# Mutating a nanobody against a Parafrankia colletiae carrier domain

The chemical problem at this site was a mixed surface: exposed hydrophobic side chains lay among arginines and small polar groups, so a binder had to cover greasy patches without stranding charges or hydrogen-bonding groups. The target was a carrier domain-containing protein from Parafrankia colletiae, possibly one domain of it, and the binder was a 121-residue nanobody. All structures and binding changes here were computed from predicted complexes, and none was measured.

Target sequence: MPSTPDGPAAGTLTEEALIQIWARVLDRPDIRAGDDFFQVGGHSLLAIRLVREIQAQLNVKISIRTLFRAPMTADLALVIDQASAER

Starting nanobody: QVQLQESGGGLVQAGGSLRLSCAASGRGFTEYIMGWYRQAPGKERELVATIDGDGYTYYADSVRGRFTIARDNAKNTVYLQMNSLNPEDTAVYYCNAVGEDATDEGEGFYWGQGTQVTVSS

A model of the two together, with the target as the first chain:
Amino acid sequence: MPSTPDGPAAGTLTEEALIQIWARVLDRPDIRAGDDFFQVGGHSLLAIRLVREIQAQLNVKISIRTLFRAPMTADLALVIDQASAER
Amino acid sequence: QVQLQESGGGLVQAGGSLRLSCAASGRGFTEYIMGWYRQAPGKERELVATIDGDGYTYYADSVRGRFTIARDNAKNTVYLQMNSLNPEDTAVYYCNAVGEDATDEGEGFYWGQGTQVTVSS
């Protein structure tokens, strides 16, 4: 699939990956950018699974605390991209 | 290992208030993200509010401005002050604790037994 465009999609590859991870963990194909994990069916057990999937798929370790503070796909993508850029 | 015990549920008229408490036993209370979830009949369990060890809070949109979560680390207790209750708040409310080392096999991840809140019109 072609890459996403620049600009408002600065974390688009990461956010696109997060959308797919959200959909898989929540068993919901209708996950969209900006969805809040906890508003669309997330809870503590799924949050644990989500963090592990992010580490496995994106090779970025985030804490469960980070998810609770940035539960929207766009916000979390930004946190992940910032963590990756500090390398 | 942590055990959680909720209290404070009951029947209240619309517009009223209740305060839920959740006493935690075990070590490391301040290292857990504490939370309240609720489940109405026929619905999925949903997050209501969380508070981490540093006091950062998250609220579901449906309760923001009406509910307040707080923790007392000296008493290993988390509270949910529920104001301006309406019948759609009727549910079993569950206390939850989750730590950074939690696994989906149950380590570091704990639920209470639940307390019923019923809001009459």

Numbering runs sequentially along each chain, without an antibody scheme. Every mutation was made in the nanobody and compared with the working design, meaning the best one up to that point.

## D52P

Asp52 in CDR2 formed salt bridges with the target's Arg65 and Arg69. With proline there, predicted binding was reduced. Pro52 still touched Arg65 but could not pair with either charge. The nanobody's Glu100 picked up a salt bridge to Arg65, apparently too little compensation, and Asp52 stayed.

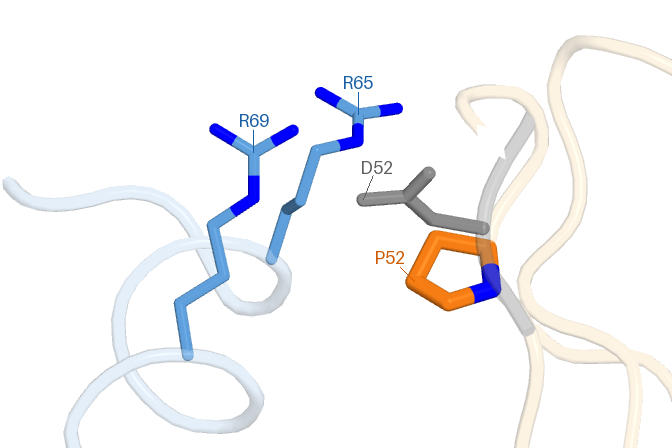
D52P beside target Arg65 and Arg69, with the old side chain gray, the new one orange and target residues blue. Only one of the repeated predictions is pictured each time, with dashes for its possible hydrogen bonds; only those that persist from model to model count as bonds in the text.

## G106R

Gly106 in CDR3 had no steady contact with the target. Arginine left predicted binding essentially unchanged and was not kept. It found no lasting partner either, so the position probably contributed little, although nearby Glu100 rearranged its contacts.

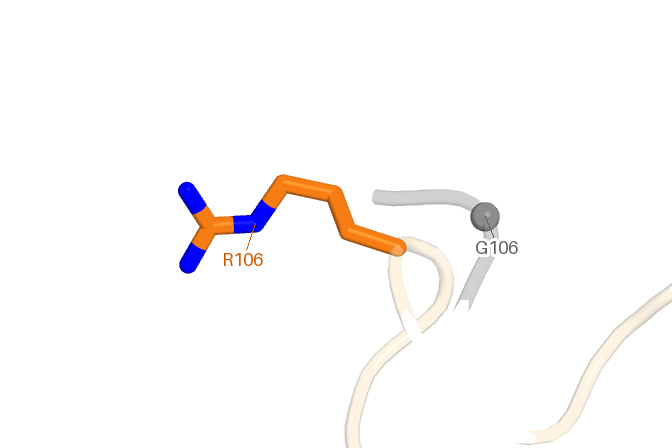
G106R, with no target residue close enough to be drawn.

## A102Y

Ala102 in CDR3 rested against the target's Ile48. The tyrosine mutant was predicted to bind worse and was dropped. Its ring only grazed Ile48 and Ile64, while the nanobody's Val98 lost Ile48 and Glu100 lost a hydrogen bond to the Ile64 backbone. The extra bulk probably disturbed how the loop sat.

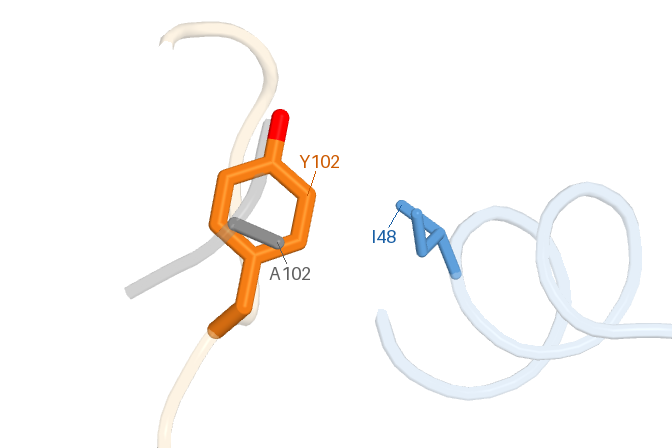
A102Y near target Ile48, with the old binder laid onto the new pose.

## T50V

Thr50 in CDR2 lay against the target's Phe68. Predicted binding was about the same with valine, so threonine remained. The similarly shaped valine kept that contact, suggesting that the hydroxyl was dispensable.

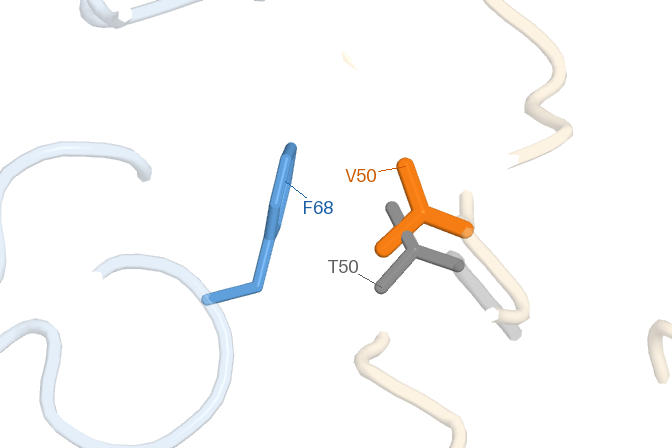
T50V beside target Phe68.

## I33K

Ile33 in CDR1 touched the target's Ile64, Arg65 and Phe68. Lysine was predicted to destabilize the complex severely and was rejected. No reliable pose emerged, so its contacts could not be read. A positive charge would plausibly be costly against two hydrophobic residues and an arginine.

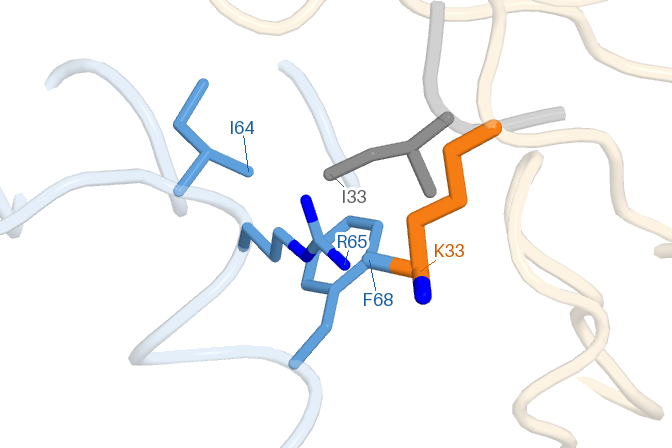
I33K with target Ile64, Arg65 and Phe68.

## Y58W

Tyr58 in CDR2 hydrogen-bonded to the target's Asp36 and Gln39 and also contacted Phe38 and Pro71. Tryptophan improved predicted binding, and this mutant became the working design.

Trp58 kept a hydrogen bond to Asp36 and leaned on Phe38 and Gln39. Gln39 now formed hydrogen bonds with the nanobody's Tyr59 backbone and with Asp61. The indole probably suited this spot by combining a broad face with a hydrogen-bond donor, while letting its neighbors engage Gln39.

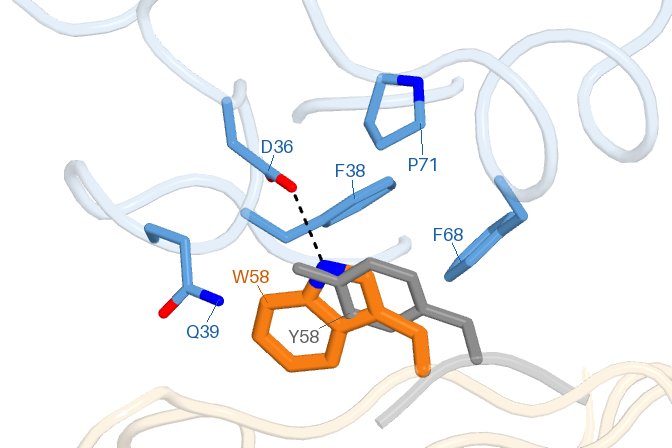
Y58W among target Asp36, Phe38, Gln39, Phe68 and Pro71.

## I33W

Ile33, in contact with the target's Ile64, Arg65 and Phe68, was next replaced by tryptophan. This mutant was expected to be a much weaker binder and was discarded. Trp33 reached only Phe68. In CDR3, Val98 lost Ile64, and Glu100 lost its hydrogen bonds to the backbone of Ile64 and Arg65. The large ring likely crowded that loop away from the target.

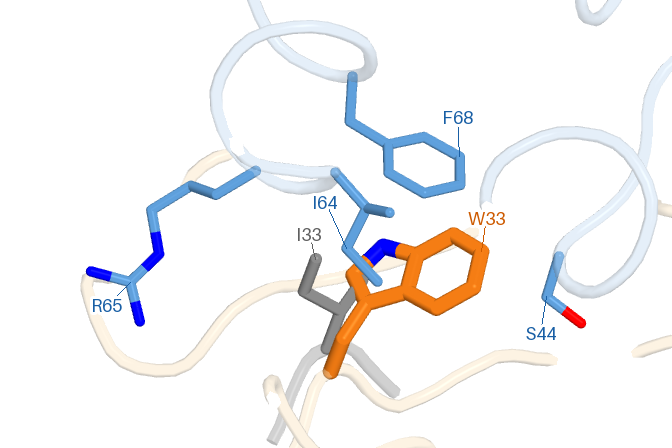
I33W with target Ser44, Ile64, Arg65 and Phe68.

## Y59T

Tyr59 in CDR2 hydrogen-bonded to the target's Gln39 through its backbone. Threonine made no real difference to predicted binding and was not adopted. The bond survived, as one would expect for a main-chain interaction.

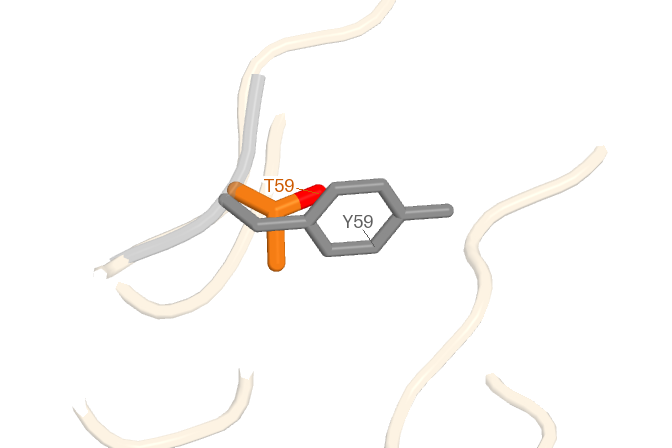
Y59T, with no target residue near enough to show.

## Y56R

Tyr56 in CDR2 lay along the target's Arg69 and hydrogen-bonded to its backbone. Predicted binding was far weaker with arginine, so tyrosine stayed. The complex could not be modelled with confidence. A likely cause was that a ring suited to lying against arginine had given way to a repelling positive charge.

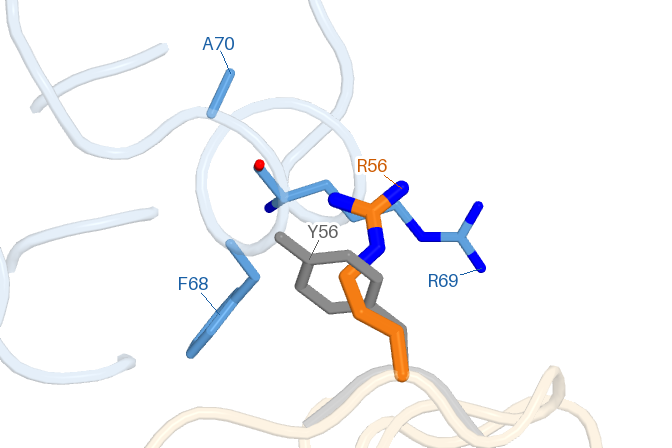
Y56R near target Phe68, Arg69 and Ala70, with the mutant laid onto the earlier design's pose.

## T50I

Thr50, the neighbor of the target's Phe68, was changed to isoleucine. Predicted binding was reduced, and the mutation was left behind. Ile50 reached Phe38 as well as Phe68, but the nanobody's Tyr56 lost its hydrogen bond to Arg69 and Val98 lost Ile64. Since valine had been tolerated, the added size was a likelier culprit than the missing hydroxyl.

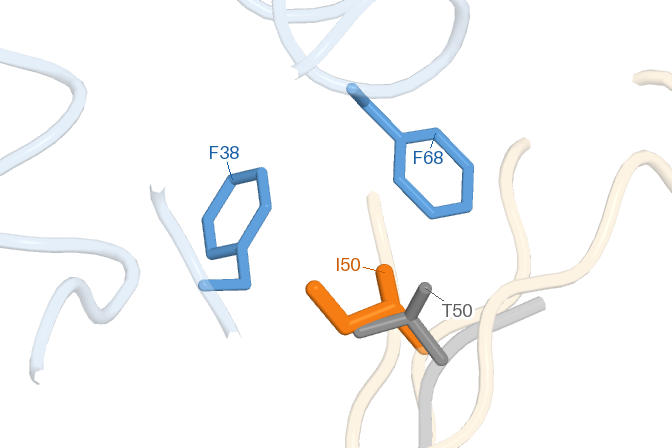
T50I with target Phe38 and Phe68.

## T103S

Thr103 in CDR3 only brushed the target's Leu45 and Ile48. With serine, predicted binding was effectively unchanged, and threonine was retained. Ser103 made similarly faint contact with Ile48 and Arg52, consistent with a peripheral position.

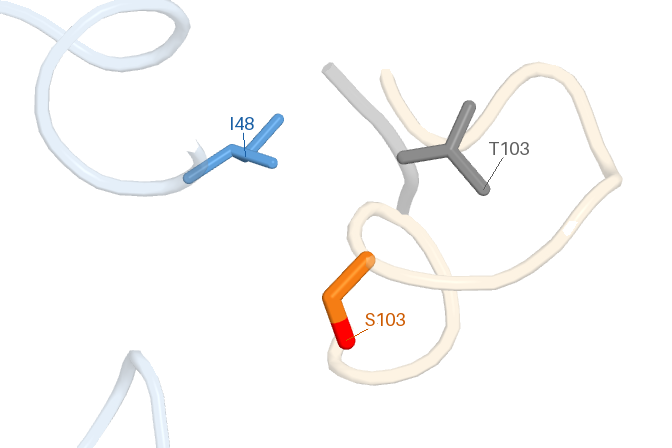
T103S near target Ile48.

## N96L

Asn96, at the base of CDR3, hydrogen-bonded to the target's Ser44. The leucine mutant was predicted to bind much worse and was set aside. Leu96 could not make that bond and hardly reached the serine. The nanobody also lost contacts from Tyr37 to His43, Asp54 to Arg65 and Val98 to Ser44. Leucine probably left a hydroxyl unsatisfied and shifted the wider fit.

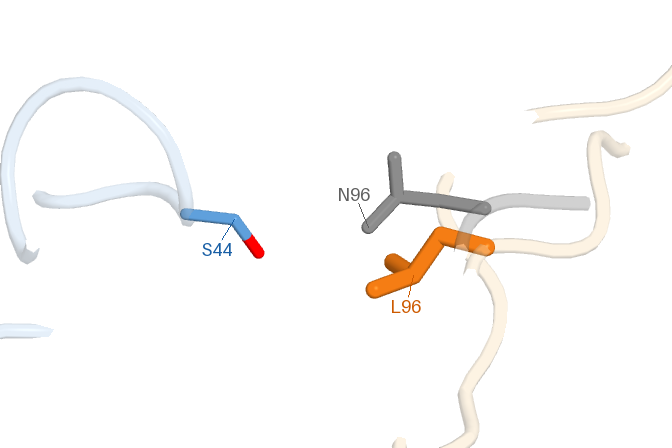
N96L beside target Ser44.

## I33V

Ile33, which spanned the target's Ile64, Arg65 and Phe68, was shortened to valine. Predicted binding held about steady, and isoleucine stayed. Val33 retained only Phe68, so the other contacts seemed dispensable. Taken with lysine and tryptophan, this suggested a need for a compact, nonpolar side chain.

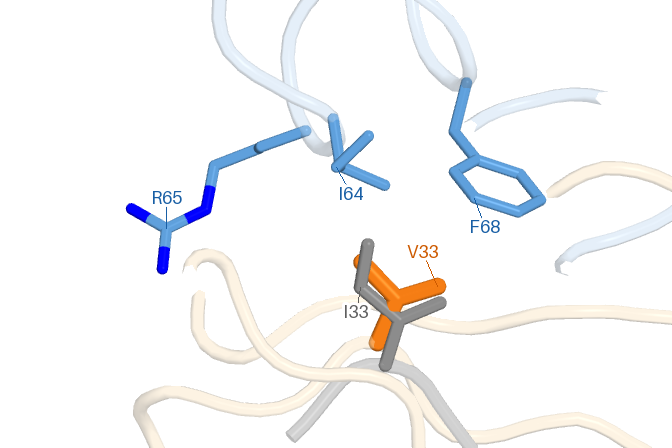
I33V with target Ile64, Arg65 and Phe68.

## V98L

Val98 in CDR3 touched the target's Ser44 and Ile64. Leucine was predicted to stabilize the complex and joined Trp58 in the working design. Leu98 kept those contacts and extended to Ile48 and Phe68. Its longer reach probably filled the hydrophobic space between the target's helices, with no other contacts lost.

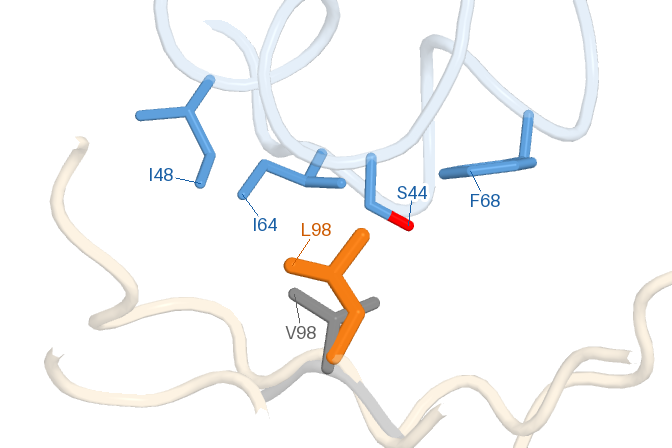
V98L among target Ser44, Ile48, Ile64 and Phe68.

## F109N

Phe109 in CDR3 covered the target's Leu45 and Ile48. Predicted binding was stronger with asparagine, and the mutation was carried forward.

Asn109 still touched Ile48 and formed a hydrogen bond to Ser44. Meanwhile, the nanobody's Tyr37 and Asn96 lost their bonds to the serine, though Tyr37 kept one to its backbone. The amide may have been a better-placed partner for Ser44, but this exchange of contacts did not clearly explain the gain.

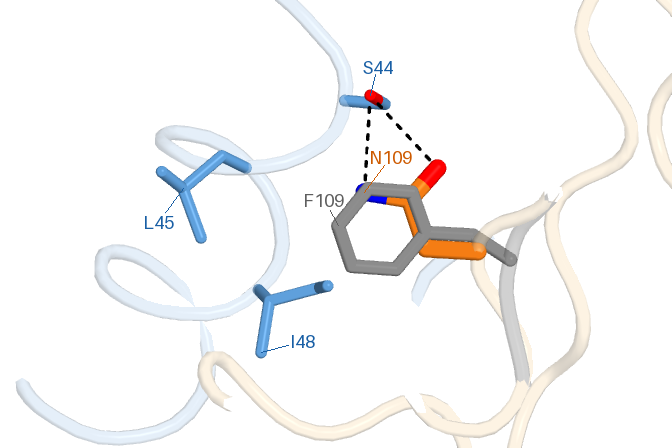
F109N with target Ser44, Leu45 and Ile48.

## D104L

Asp104 in CDR3 formed a salt bridge with the target's Arg52. Leucine left predicted binding roughly where it was and was not kept. Leu104 settled against Leu45, Ile48 and Arg49, while the nanobody's Asn109 lost Ile48. The new nonpolar contact apparently just offset what was given up.

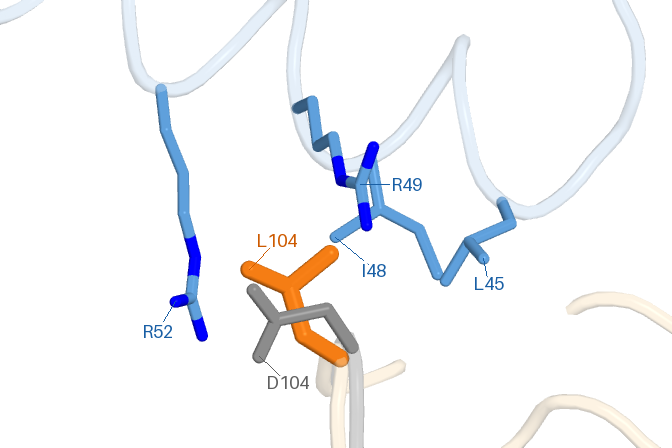
D104L with target Leu45, Ile48, Arg49 and Arg52.

## W58H

Trp58 hydrogen-bonded to the target's Asp36 and sat against Asp36, Phe38 and Gln39. With histidine, the nanobody was expected to be a far weaker binder, so tryptophan remained. His58 only skimmed the surrounding residues and made no hydrogen bond to Asp36, and the nanobody's Asp61 lost one to Gln39. The small ring probably could not both cover this patch and reach the aspartate, as tyrosine and tryptophan had.

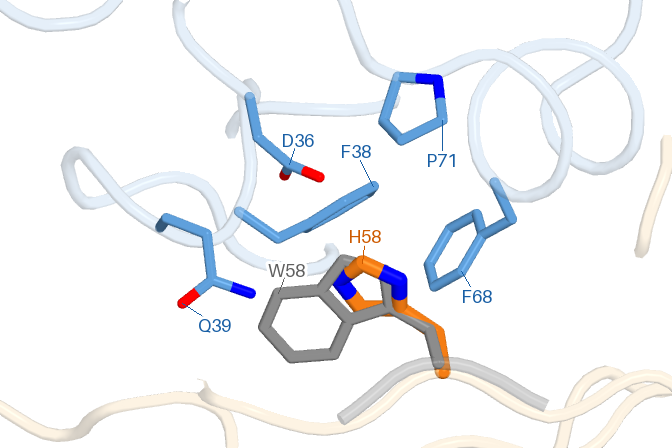
W58H among target Asp36, Phe38, Gln39, Phe68 and Pro71.

## The resulting design

The best design carried Y58W, V98L and F109N. It was predicted to bind far better than the starting nanobody, and its interface was modelled with confidence.

Final nanobody: QVQLQESGGGLVQAGGSLRLSCAASGRGFTEYIMGWYRQAPGKERELVATIDGDGYTWYADSVRGRFTIARDNAKNTVYLQMNSLNPEDTAVYYCNALGEDATDEGEGNYWGQGTQVTVSS

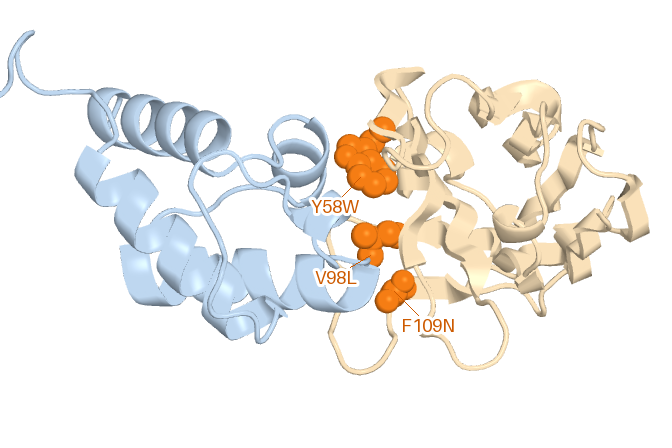
The final complex, with the target pale blue, the binder pale orange and side chains that differ from the start as orange spheres.

## What this target wants from a binder

Over the target's hydrophobic patch of Ile48, Ile64 and Phe68, the predictions favored closely sized side chains on the nanobody: leucine at 98, isoleucine or valine at 33, threonine or valine at 50 and alanine at 102. Extra bulk at 33, 50 or 102 reduced predicted binding, as did a positive charge at 33.

Near the target's Arg65 and Arg69, they favored keeping Asp52 and Tyr56 over proline and arginine, respectively. Asp54 also paired with those arginines and Glu100 held the target backbone, though neither was mutated. Beside the target's Asp36, Phe38 and Gln39, position 58 did best with a large aromatic hydrogen-bond donor, with tryptophan ahead of tyrosine and histidine one to avoid.

Around the target's Ser44, the predictions preferred asparagine to the hydrophobic alternatives tried at 96 and 109, although 96 was tested only before Asn109 was present. Nanobody positions 59, 103, 104 and 106 tolerated the substitutions tried, with no predicted gain.